The target is 5-formyltetrahydrofolate cyclo-ligase from Devosiaceae.

Target sequence: MSEQTVDEKEAIDARKAALRTEAHEKRGGLSSSFRKEAARAAAETFIAAVPVPFEQTISIYWAIRDELDCTPLLSHFMDDGHKVCLPVVMGRGLPLEMRLWSPTDPLVPNGFNTLAPPETAQKVIPDIVVTPLLGFDKEGTRLGYGGGYYDRSLASWPQKPLLVGYAFGVQEFDHLPRDTHDVPLDMVVTENGVRRFSAAE

Starting nanobody, numbered sequentially along its chain: ELQLVESGGGLVQAGGSLTVSCAASGDLSNFDIVGWSRQAPGKERELVAEIYSDGTIYYADTVKGRFTISRDNAKNTLYLQMNSLKPEDTAMYYCAAGFPASAYGGEHWGQGTQVTVSG

Predicted structure:
């Protein structure tokens, strides 16, 4: 019955809203000094725990709002000469395009009120993706902002990269709802260490 | 270049009401998140209210029940209706829009509008 489907969707939406409220309270309660130290610690944790061969490409995001700052991680891989790509928004509902980038390259306007490597930059499929999130659970389920960009991008690529969540430890939940199209994390890195998920894949 | 321009701030008595607005030069419906933050003197900036791409809305506990966020996509304008104002609400209020999955520059901020609550 369509009435039951609407009621179920309303219940799911209410649960998501409550979970996002809790996520913001958990993440928003952190001091700026804690956030700075957590960014350093998470980068050290990632570097120690996640091998990245020089032939591979890693995708790293730019933090907004209260996201865990991954600039220390980005700086490490760029200084070591690894290939790094940046995600580029192509439009709502479209997969991200991943473009190689180095600090000497310009970032130019990208028609969606963002900056990106130029259209002439090499387009790549990353081997490792570092993704932001609002929350994660014991099974590797992500709570995001609802845009679905990483999920659509992963679905569009012929080979699934290693998907690494990058978050504060307080962003862990007991259980998060998972849509059928949501791609679970392979691991999460926090200031407290690494959690590898034993998903049956 | 996206421009976000807040307006509507001012001096208001405690218990009063005020609406601040944010006019965008670009299409706000293209952003994943849009919202309001505030910063009081000597304090860290805090998120006040935010609309997510799936339409769900966040309010900070300190404003819940008193503030209402809304947007008018036809006018490219974001609003914050503030009721039952308290001296603790005194702050610079900033409009922001963002893409969490974006390359650099995926977060845009306005210049802010001052709200001062006396009494």
């Amino acid at each position: 019955m369509s009435e039951q489907t609407v009621d179920e969707k309303e219940a799911i939406d209410a649960r998501k809203a409550a979970l996002r409220t809790e996520a913001h309270e958990k993440r928003g309660g952190l001091s700026s000094s804690f956030r700075k130290e957590a960014a350093r610690a998470a980068a050290e944790t990632f570097i120690a725990a996640v091998p990245v061969p020089f032939e591979q490409t890693i995708s790293i995001y730019w933090a907004i709002r209260d996201e865990l700052d991954c600039t220390p991680l980005l700086s490490h891989f760029m200084d070591d000469g690894h290939k790094v790509c940046l995600p580029v928004v192509m439009g709502r509902g479209l997969p991200l395009e991943m473009r190689l980038w180095s600090p000497t390259d310009p970032l130019v306007p990208n028609g969606f009120n963002t900056l990106a490597p130029p259209e002439t930059a090499q387009k790549v499929i990353p081997d490792i993706v570092v993704t932001p999130l609002l929350g994660f659970d014991k099974e590797g389920t992500r709570l995001g902002y609802g845009g679905g960009y990483y999920d659509r991008s992963l679905a569009s690529w012929p080979q699934k990269p290693l998907l690494v969540g990058y978050a504060f430890g307080v962003q862990e939940f007991d259980h998060l709802p998972r849509d059928t199209h949501d791609v679970p994390l392979d691991m999460v890195v926090t200031e407290n260490g690494v959690r590898r998920f034993s998903a049956a894949e | 270049e996206l421009q976000l321009v807040e307006s509507g701030g001012g001096l208001v008595q405690a218990g009063g009401s005020l609406t601040v607005s944010c006019a965008a030069s670009g299409d706000l419906s293209n952003f994943d998140i849009v919202g309001w933050s505030r910063q009081a003197p000597g304090k860290e900036r805090e998120l006040v209210a935010e609309i997510y791409s799936d339409g769900t809305i966040y309010y900070a506990d300190t404003v819940k029940g008193r503030f209402t966020i809304s947007r008018d996509n036809a006018k490219n304008t974001l609003y914050l209706q503030m009721n039952s104002l308290k001296p603790e609400d005194t702050a610079m209020y900033y409009c922001a829009a963002g893409f969490p999955a974006s390359a650099y520059g995926g977060e845009h901020w306005g210049q802010g509008t001052q709200v001062t609550v006396s009494g």

All structures and binding outcomes here are computed predictions, not measurements.

The first variant carries I33V in CDR1, where the binder's Ile33 rests against the target's Arg65 and Tyr145. It is predicted to be a poorer binder than the start. No reliable pose emerges, so valine's contacts are unknown, but the shorter side chain may fill this space less well.

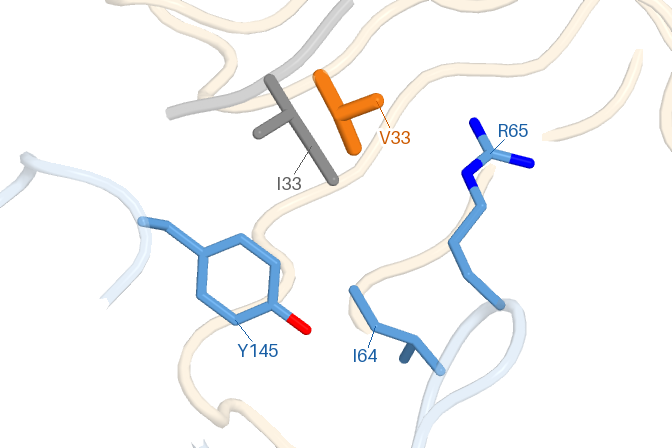
I33V near the target's Arg65 and Tyr145, with the old side chain gray, the new one orange and target residues blue. The close-ups each come from a single predicted structure, whose polar contacts are dashed; some don't hold up in repeat predictions, and the text doesn't count them.

S29T+S102T changes the binder's Ser29, which grazes the target's Arg92, and Ser102 in CDR3, which lies against the target's Thr114. For predicted binding, the pair is neutral. Thr29 stays at the margin, while Thr102 meets the target's Val89 and hydrogen-bonds to the backbone at Trp62 and Pro87. The contacts do not explain why these additions bring no gain.

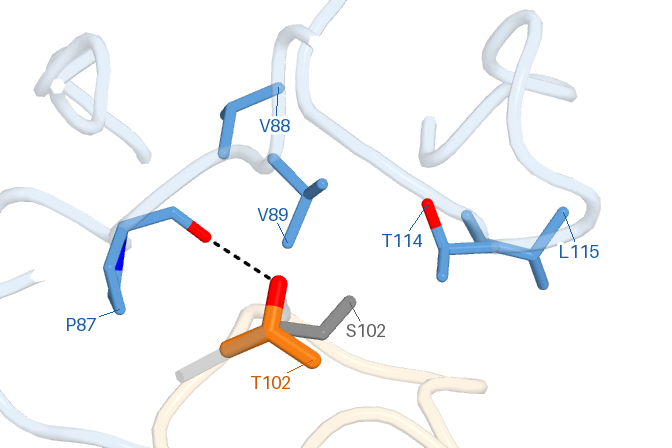
S102T among the target's Pro87, Val89 and Thr114.

In S53M+A96R, the outgoing Ser53 of CDR2 hydrogen-bonds to the target's backbone at Tyr145, Gly146 and Gly147, and the binder's Ala96 just reaches the target's Arg65. The computed consequence for complex formation is no real difference. Met53 leans on the target's Arg92. Arg96 presses against the like-charged Arg65, whose backbone loses its hydrogen bond with the binder's Glu107. New packing may offset the polar losses.

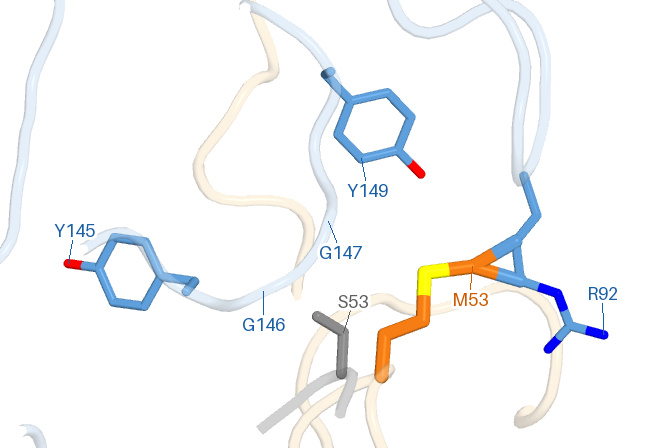
S53M with the target's Arg92, Tyr145, Gly146 and Gly147.

S29Y puts an aromatic ring where the binder's Ser29 lightly touches the target's Arg92. The modelled interaction is undisturbed. Tyr29 hydrogen-bonds to Arg92 through its own backbone, which suggests that the ring adds little.

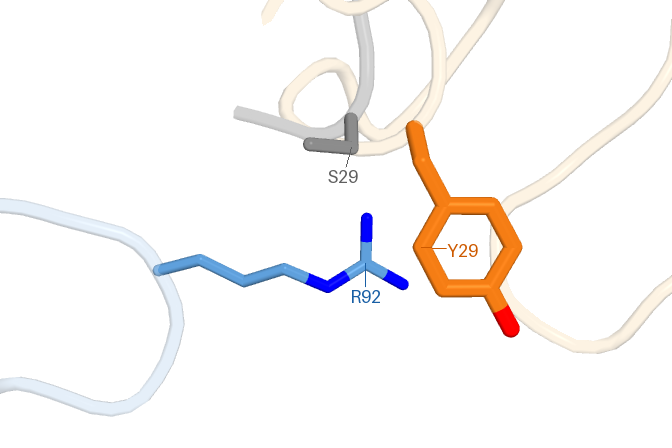
S29Y beside the target's Arg92.

E107W replaces a CDR3 glutamate that touches the target's Ile64 and holds Arg65 by a salt bridge and a hydrogen bond to its backbone. The variant is predicted to bind about as well as the start. Trp107 lies against both residues. The binder's Ser102 gains contact with the target's Tyr61 and a hydrogen bond to Glu67, while the binder's Pro100 trades the target's Ile64 for Tyr149. These adjustments may compensate for the lost charge pair.

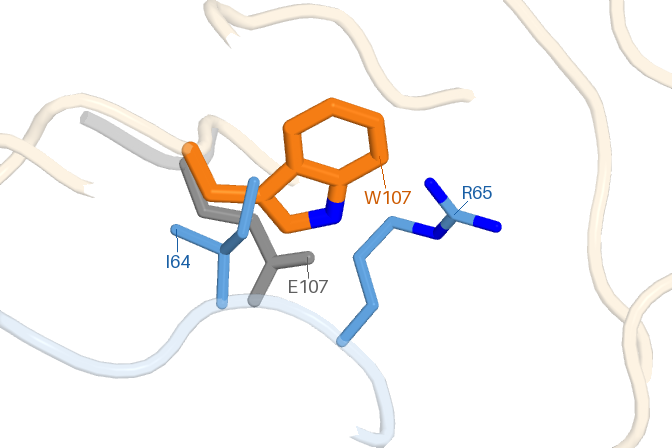
E107W next to the target's Ile64 and Arg65.

Y104M alters a CDR3 tyrosine that sits among the target's Trp62, Leu107 and Leu115 and shares a backbone hydrogen bond with Leu115. For expected binding, the change is neutral, and the start remains the best design so far. Met104 keeps the hydrogen bond and the packing with Trp62 and Leu107, so this hydrophobic patch apparently does not require a tyrosine.

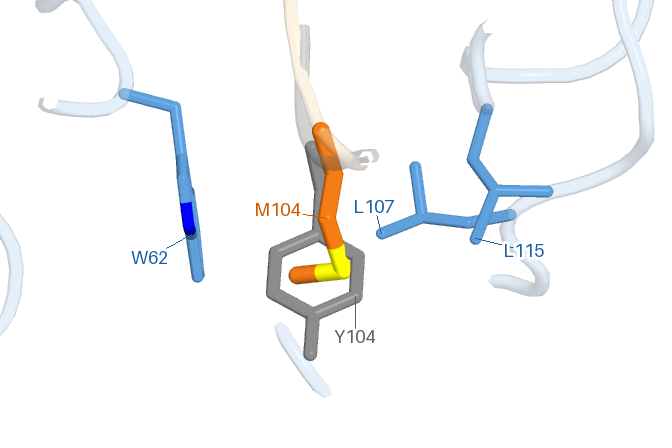
Y104M with the target's Trp62, Leu107 and Leu115.

D54I+S102G replaces the binder's Asp54, which forms a salt bridge with the target's Arg20, and Ser102, which contacts the target's Thr114. The predicted consequence is a large gain in binding, and this becomes the best design so far. Ile54 settles against the target's Gly146, and Gly102 makes a main-chain hydrogen bond with the target's Trp62. Elsewhere, the binder's Glu44 picks up the target's Ser31, and its Phe99 leaves Thr114. Glycine may let CDR3 seat more comfortably, and position 54 may do better uncharged, but neither change is tested alone, so the credit belongs to the pair.

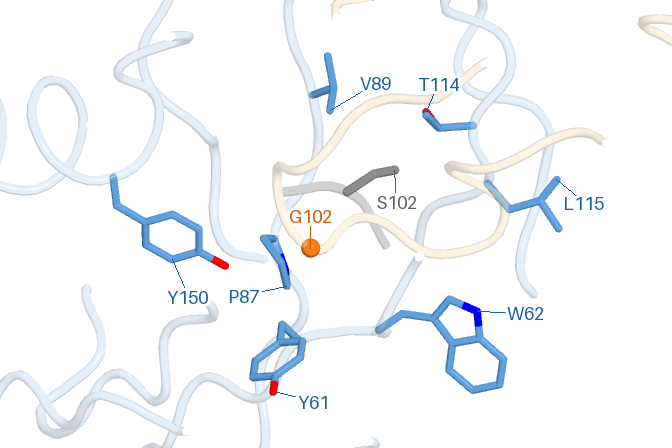
S102G amid the target's Trp62, Pro87, Val89 and Thr114.

On that background, G106V adds a branched side chain to a CDR3 glycine that skims the target's Ile64 and Thr114. The predicted interaction is severely undermined, and the binder cannot be placed with confidence. The loop may need a backbone shape or a close approach that valine cannot manage.

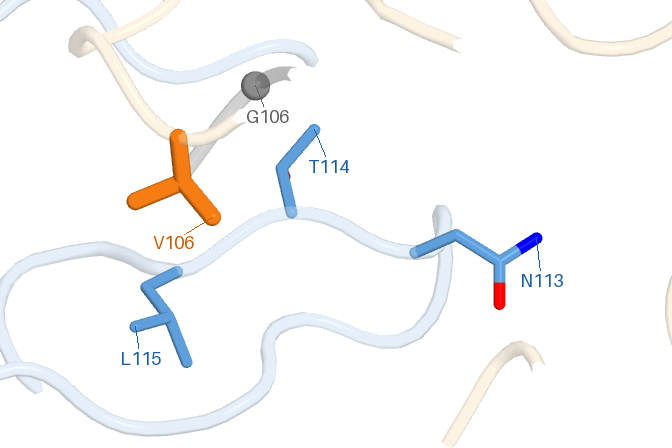
G106V near the target's Asn113, Thr114 and Leu115.

Y104P returns to the binder's tyrosine that nestles against the target's Trp62, Leu107 and Leu115. The variant is predicted to be an improved binder and becomes the best design so far. Pro104 keeps those contacts and the backbone hydrogen bond with Leu115, and also reaches the target's Leu86. The binder's Phe99 moves from the target's Tyr149 back to Thr114, and its Glu107 loses packing with Arg65. A compact nonpolar residue that restricts the backbone probably suits this patch better than a long one.

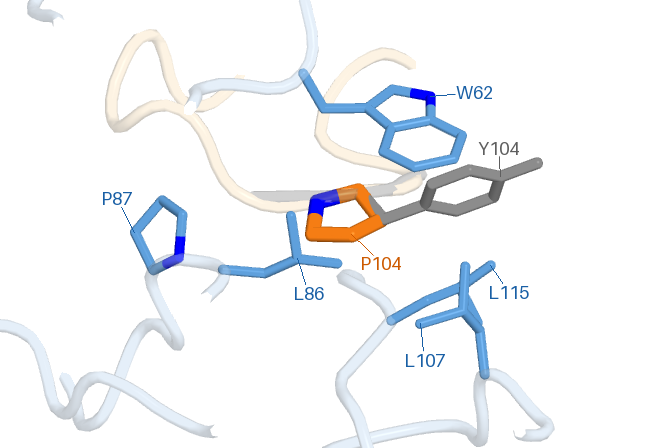
Y104P among the target's Trp62, Leu86, Leu107 and Leu115.

P104G removes the ring that now contacts the target's Trp62, Leu86, Leu107 and Leu115. For predicted binding, the change is highly detrimental, and proline stays. There is no trustworthy pose to inspect, but glycine would be expected both to leave the patch uncovered and to loosen the loop.

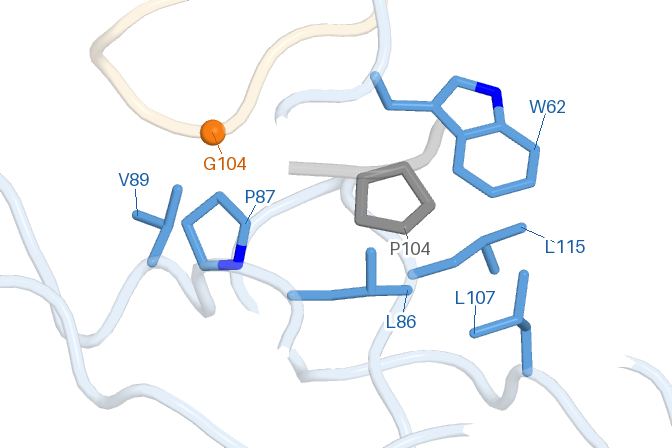
P104G laid onto the earlier design's pose, with the target's Trp62, Leu86, Leu107 and Leu115.

P104V swaps the same proline, on the same hydrophobic patch, for a small branched residue. The computed effect on complex formation is negligible, so proline is retained. Val104 preserves the backbone hydrogen bond and all its packing partners except the target's Leu86, while the binder's Phe99 slips off the target's Thr114. This suggests that a compact hydrophobic shape matters more than reaching Leu86.

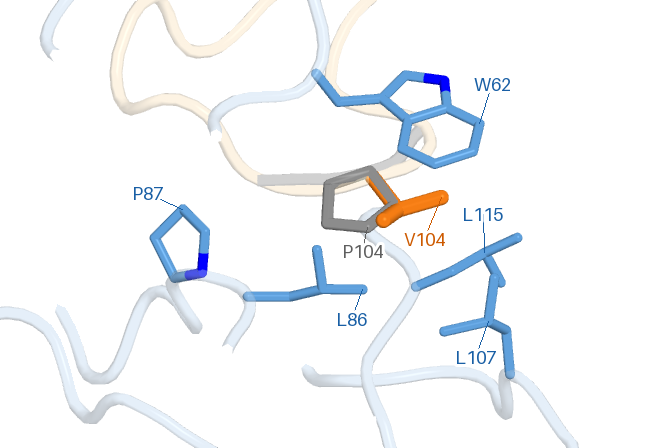
P104V with the target's Trp62, Leu86, Leu107 and Leu115.

I54Q+G106V changes the binder's Ile54, which by now touches the target's Arg20 as well as Gly146, and Gly106, at the edge of the target's Ile64 and Thr114. The modelled interaction is greatly weakened. Gln54 hardly reaches Gly146, and Val106 meets the target's Leu115. CDR1 loses hydrogen bonds to the target's Arg92 and packing with Arg65, though it gains contact with Phe112, and the binder's Lys64 forms a salt bridge with the target's Glu25. Since G106V is damaging alone, it is the likelier cause, and glutamine's share is unknown.

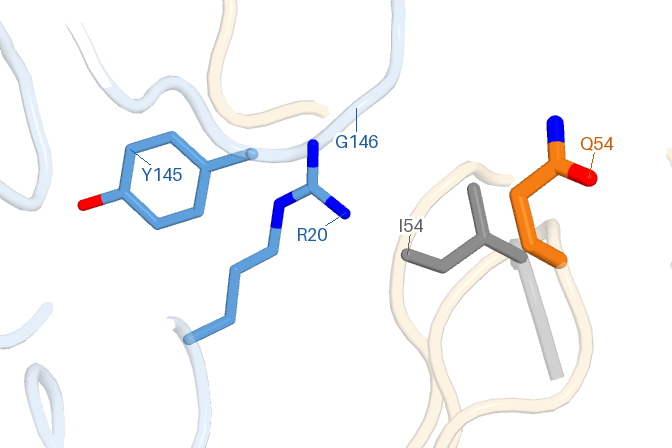
I54Q beside the target's Arg20, Tyr145 and Gly146.

P104V+G105N replaces the proline on the hydrophobic patch together with the binder's Gly105, which brushes the target's Trp62, Asn113, Thr114 and Leu115. The variant is predicted to bind less well than the best design so far. Val104 makes the same contacts as before, and Asn105 rests on Leu115. The binder's Asn30 and Phe31 lose their backbone hydrogen bonds to the target's Arg92, and its Phe99 parts from Thr114. Because P104V alone is neutral, the loss points to G105N, perhaps through crowding or strain in the loop.

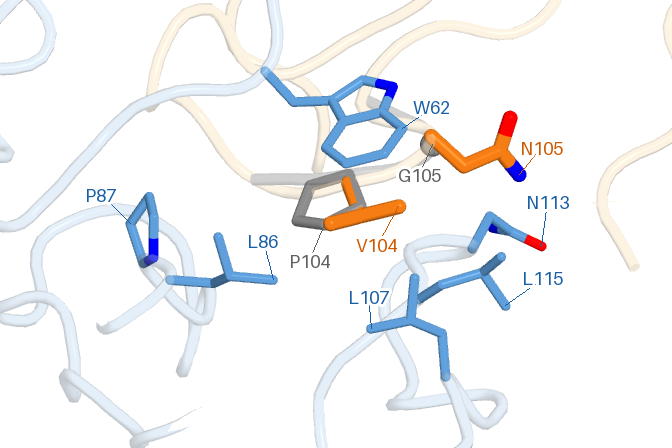
P104V+G105N near the target's Trp62, Leu107, Asn113 and Leu115.

F99L trims a CDR3 phenylalanine that lies against the target's Phe112 and Thr114. For predicted binding, the change is beneficial, and it is carried forward. Leu99 keeps the Thr114 contact, and the binder's Glu107 again packs against the target's Arg65. The binder's Phe31 gives up its hydrogen bond to the target's Arg92, and its Pro104 no longer reaches Leu86. The contacts alone do not explain the gain, though a smaller side chain may let the loop fit more easily.

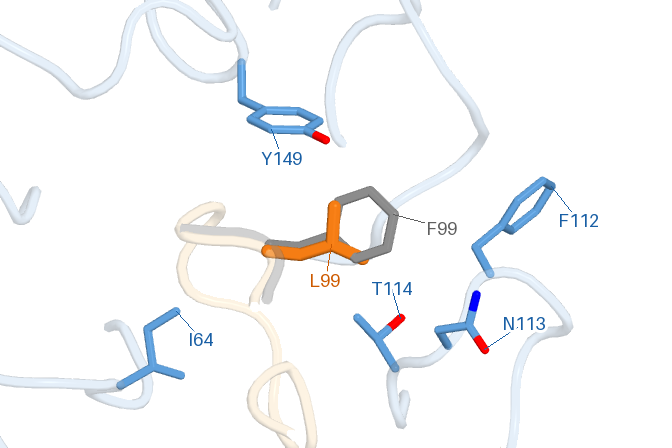
F99L among the target's Phe112, Thr114 and Tyr149.

I54T puts a smaller, polar residue where the binder's Ile54 meets the target's Arg20 and Gly146. It makes no appreciable difference to predicted complex formation, so isoleucine stays. Thr54 has only glancing contact with those residues and the target's Tyr145, while the binder's Leu99 gains the target's Phe112. Close hydrophobic packing at position 54 therefore seems dispensable.

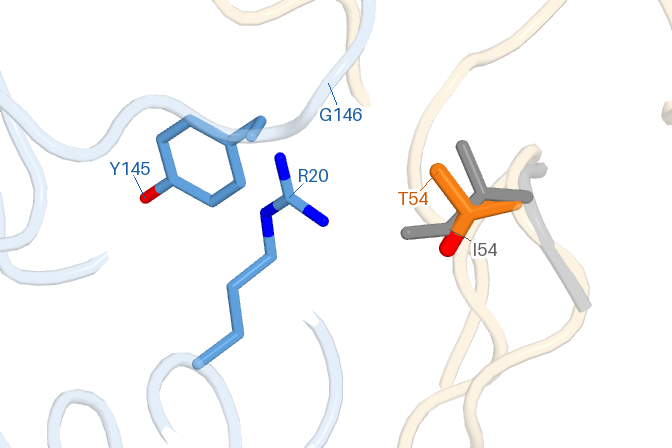
I54T with the target's Arg20, Tyr145 and Gly146.

F31M exchanges a CDR1 ring that rests on the target's Asn113 for a flexible chain. The computed interaction is essentially unchanged, and the change is not kept. Met31 still touches Asn113, now joined by the binder's Leu2, and the binder's Leu99 adds the target's Val89 and Tyr149. Either nonpolar side chain appears able to cover this spot.

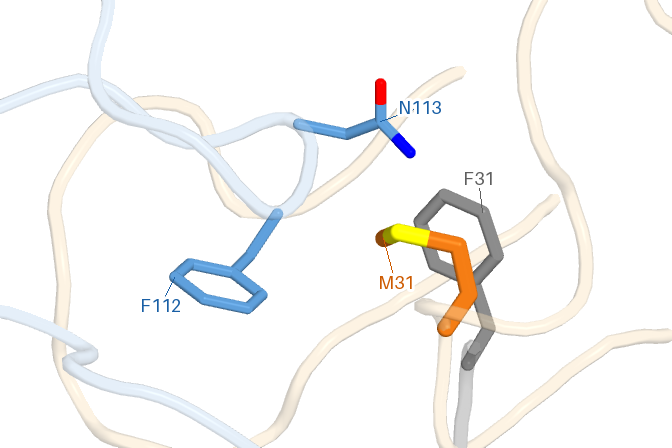
F31M beside the target's Phe112 and Asn113.

The best design overall is D54I+F99L+S102G+Y104P, which has a confidently modelled interface and is predicted to bind far better than the start.

Final sequence: ELQLVESGGGLVQAGGSLTVSCAASGDLSNFDIVGWSRQAPGKERELVAEIYSIGTIYYADTVKGRFTISRDNAKNTLYLQMNSLKPEDTAMYYCAAGLPAGAPGGEHWGQGTQVTVSG

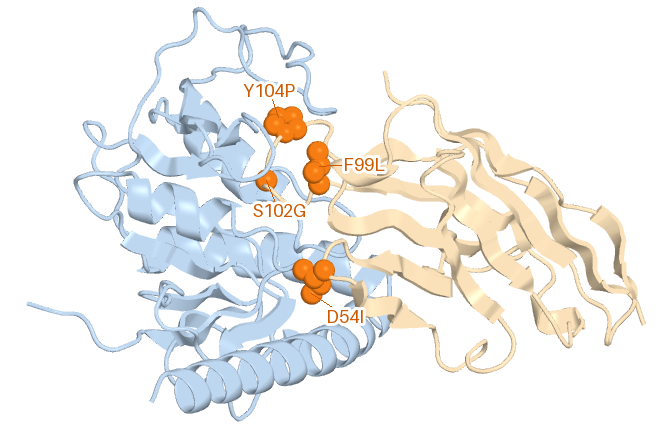
The whole final complex, with the target pale blue, the binder pale orange and the side chains that differ from the start as orange spheres.

Against this target, the predictions favor a CDR3 with compact side chains at several key positions. Position 104 does best with proline or valine against the target's Trp62, Leu107 and Leu115, its backbone hydrogen-bonded to Leu115. Leucine is preferred to phenylalanine at position 99, beside the target's Thr114. Glycine at 102, bonded to the backbone of Trp62, is favored together with an uncharged residue at 54, where isoleucine and threonine both serve.

Around that loop, the modelled interface retains the binder's Ile33 against the target's Arg65 and Tyr145, its Glu50 in a salt bridge with Arg65, and its Tyr52 and Tyr58 at the target's His24, although of these only Ile33 is tested. Binder positions 29, 31 and 107 tolerate the replacements tried, and extra contacts there bring no predicted gain. The predictions argue against shortening Ile33, stripping position 104 to glycine, or putting larger residues in place of Gly105 and especially Gly106, which appear to matter despite making so little contact.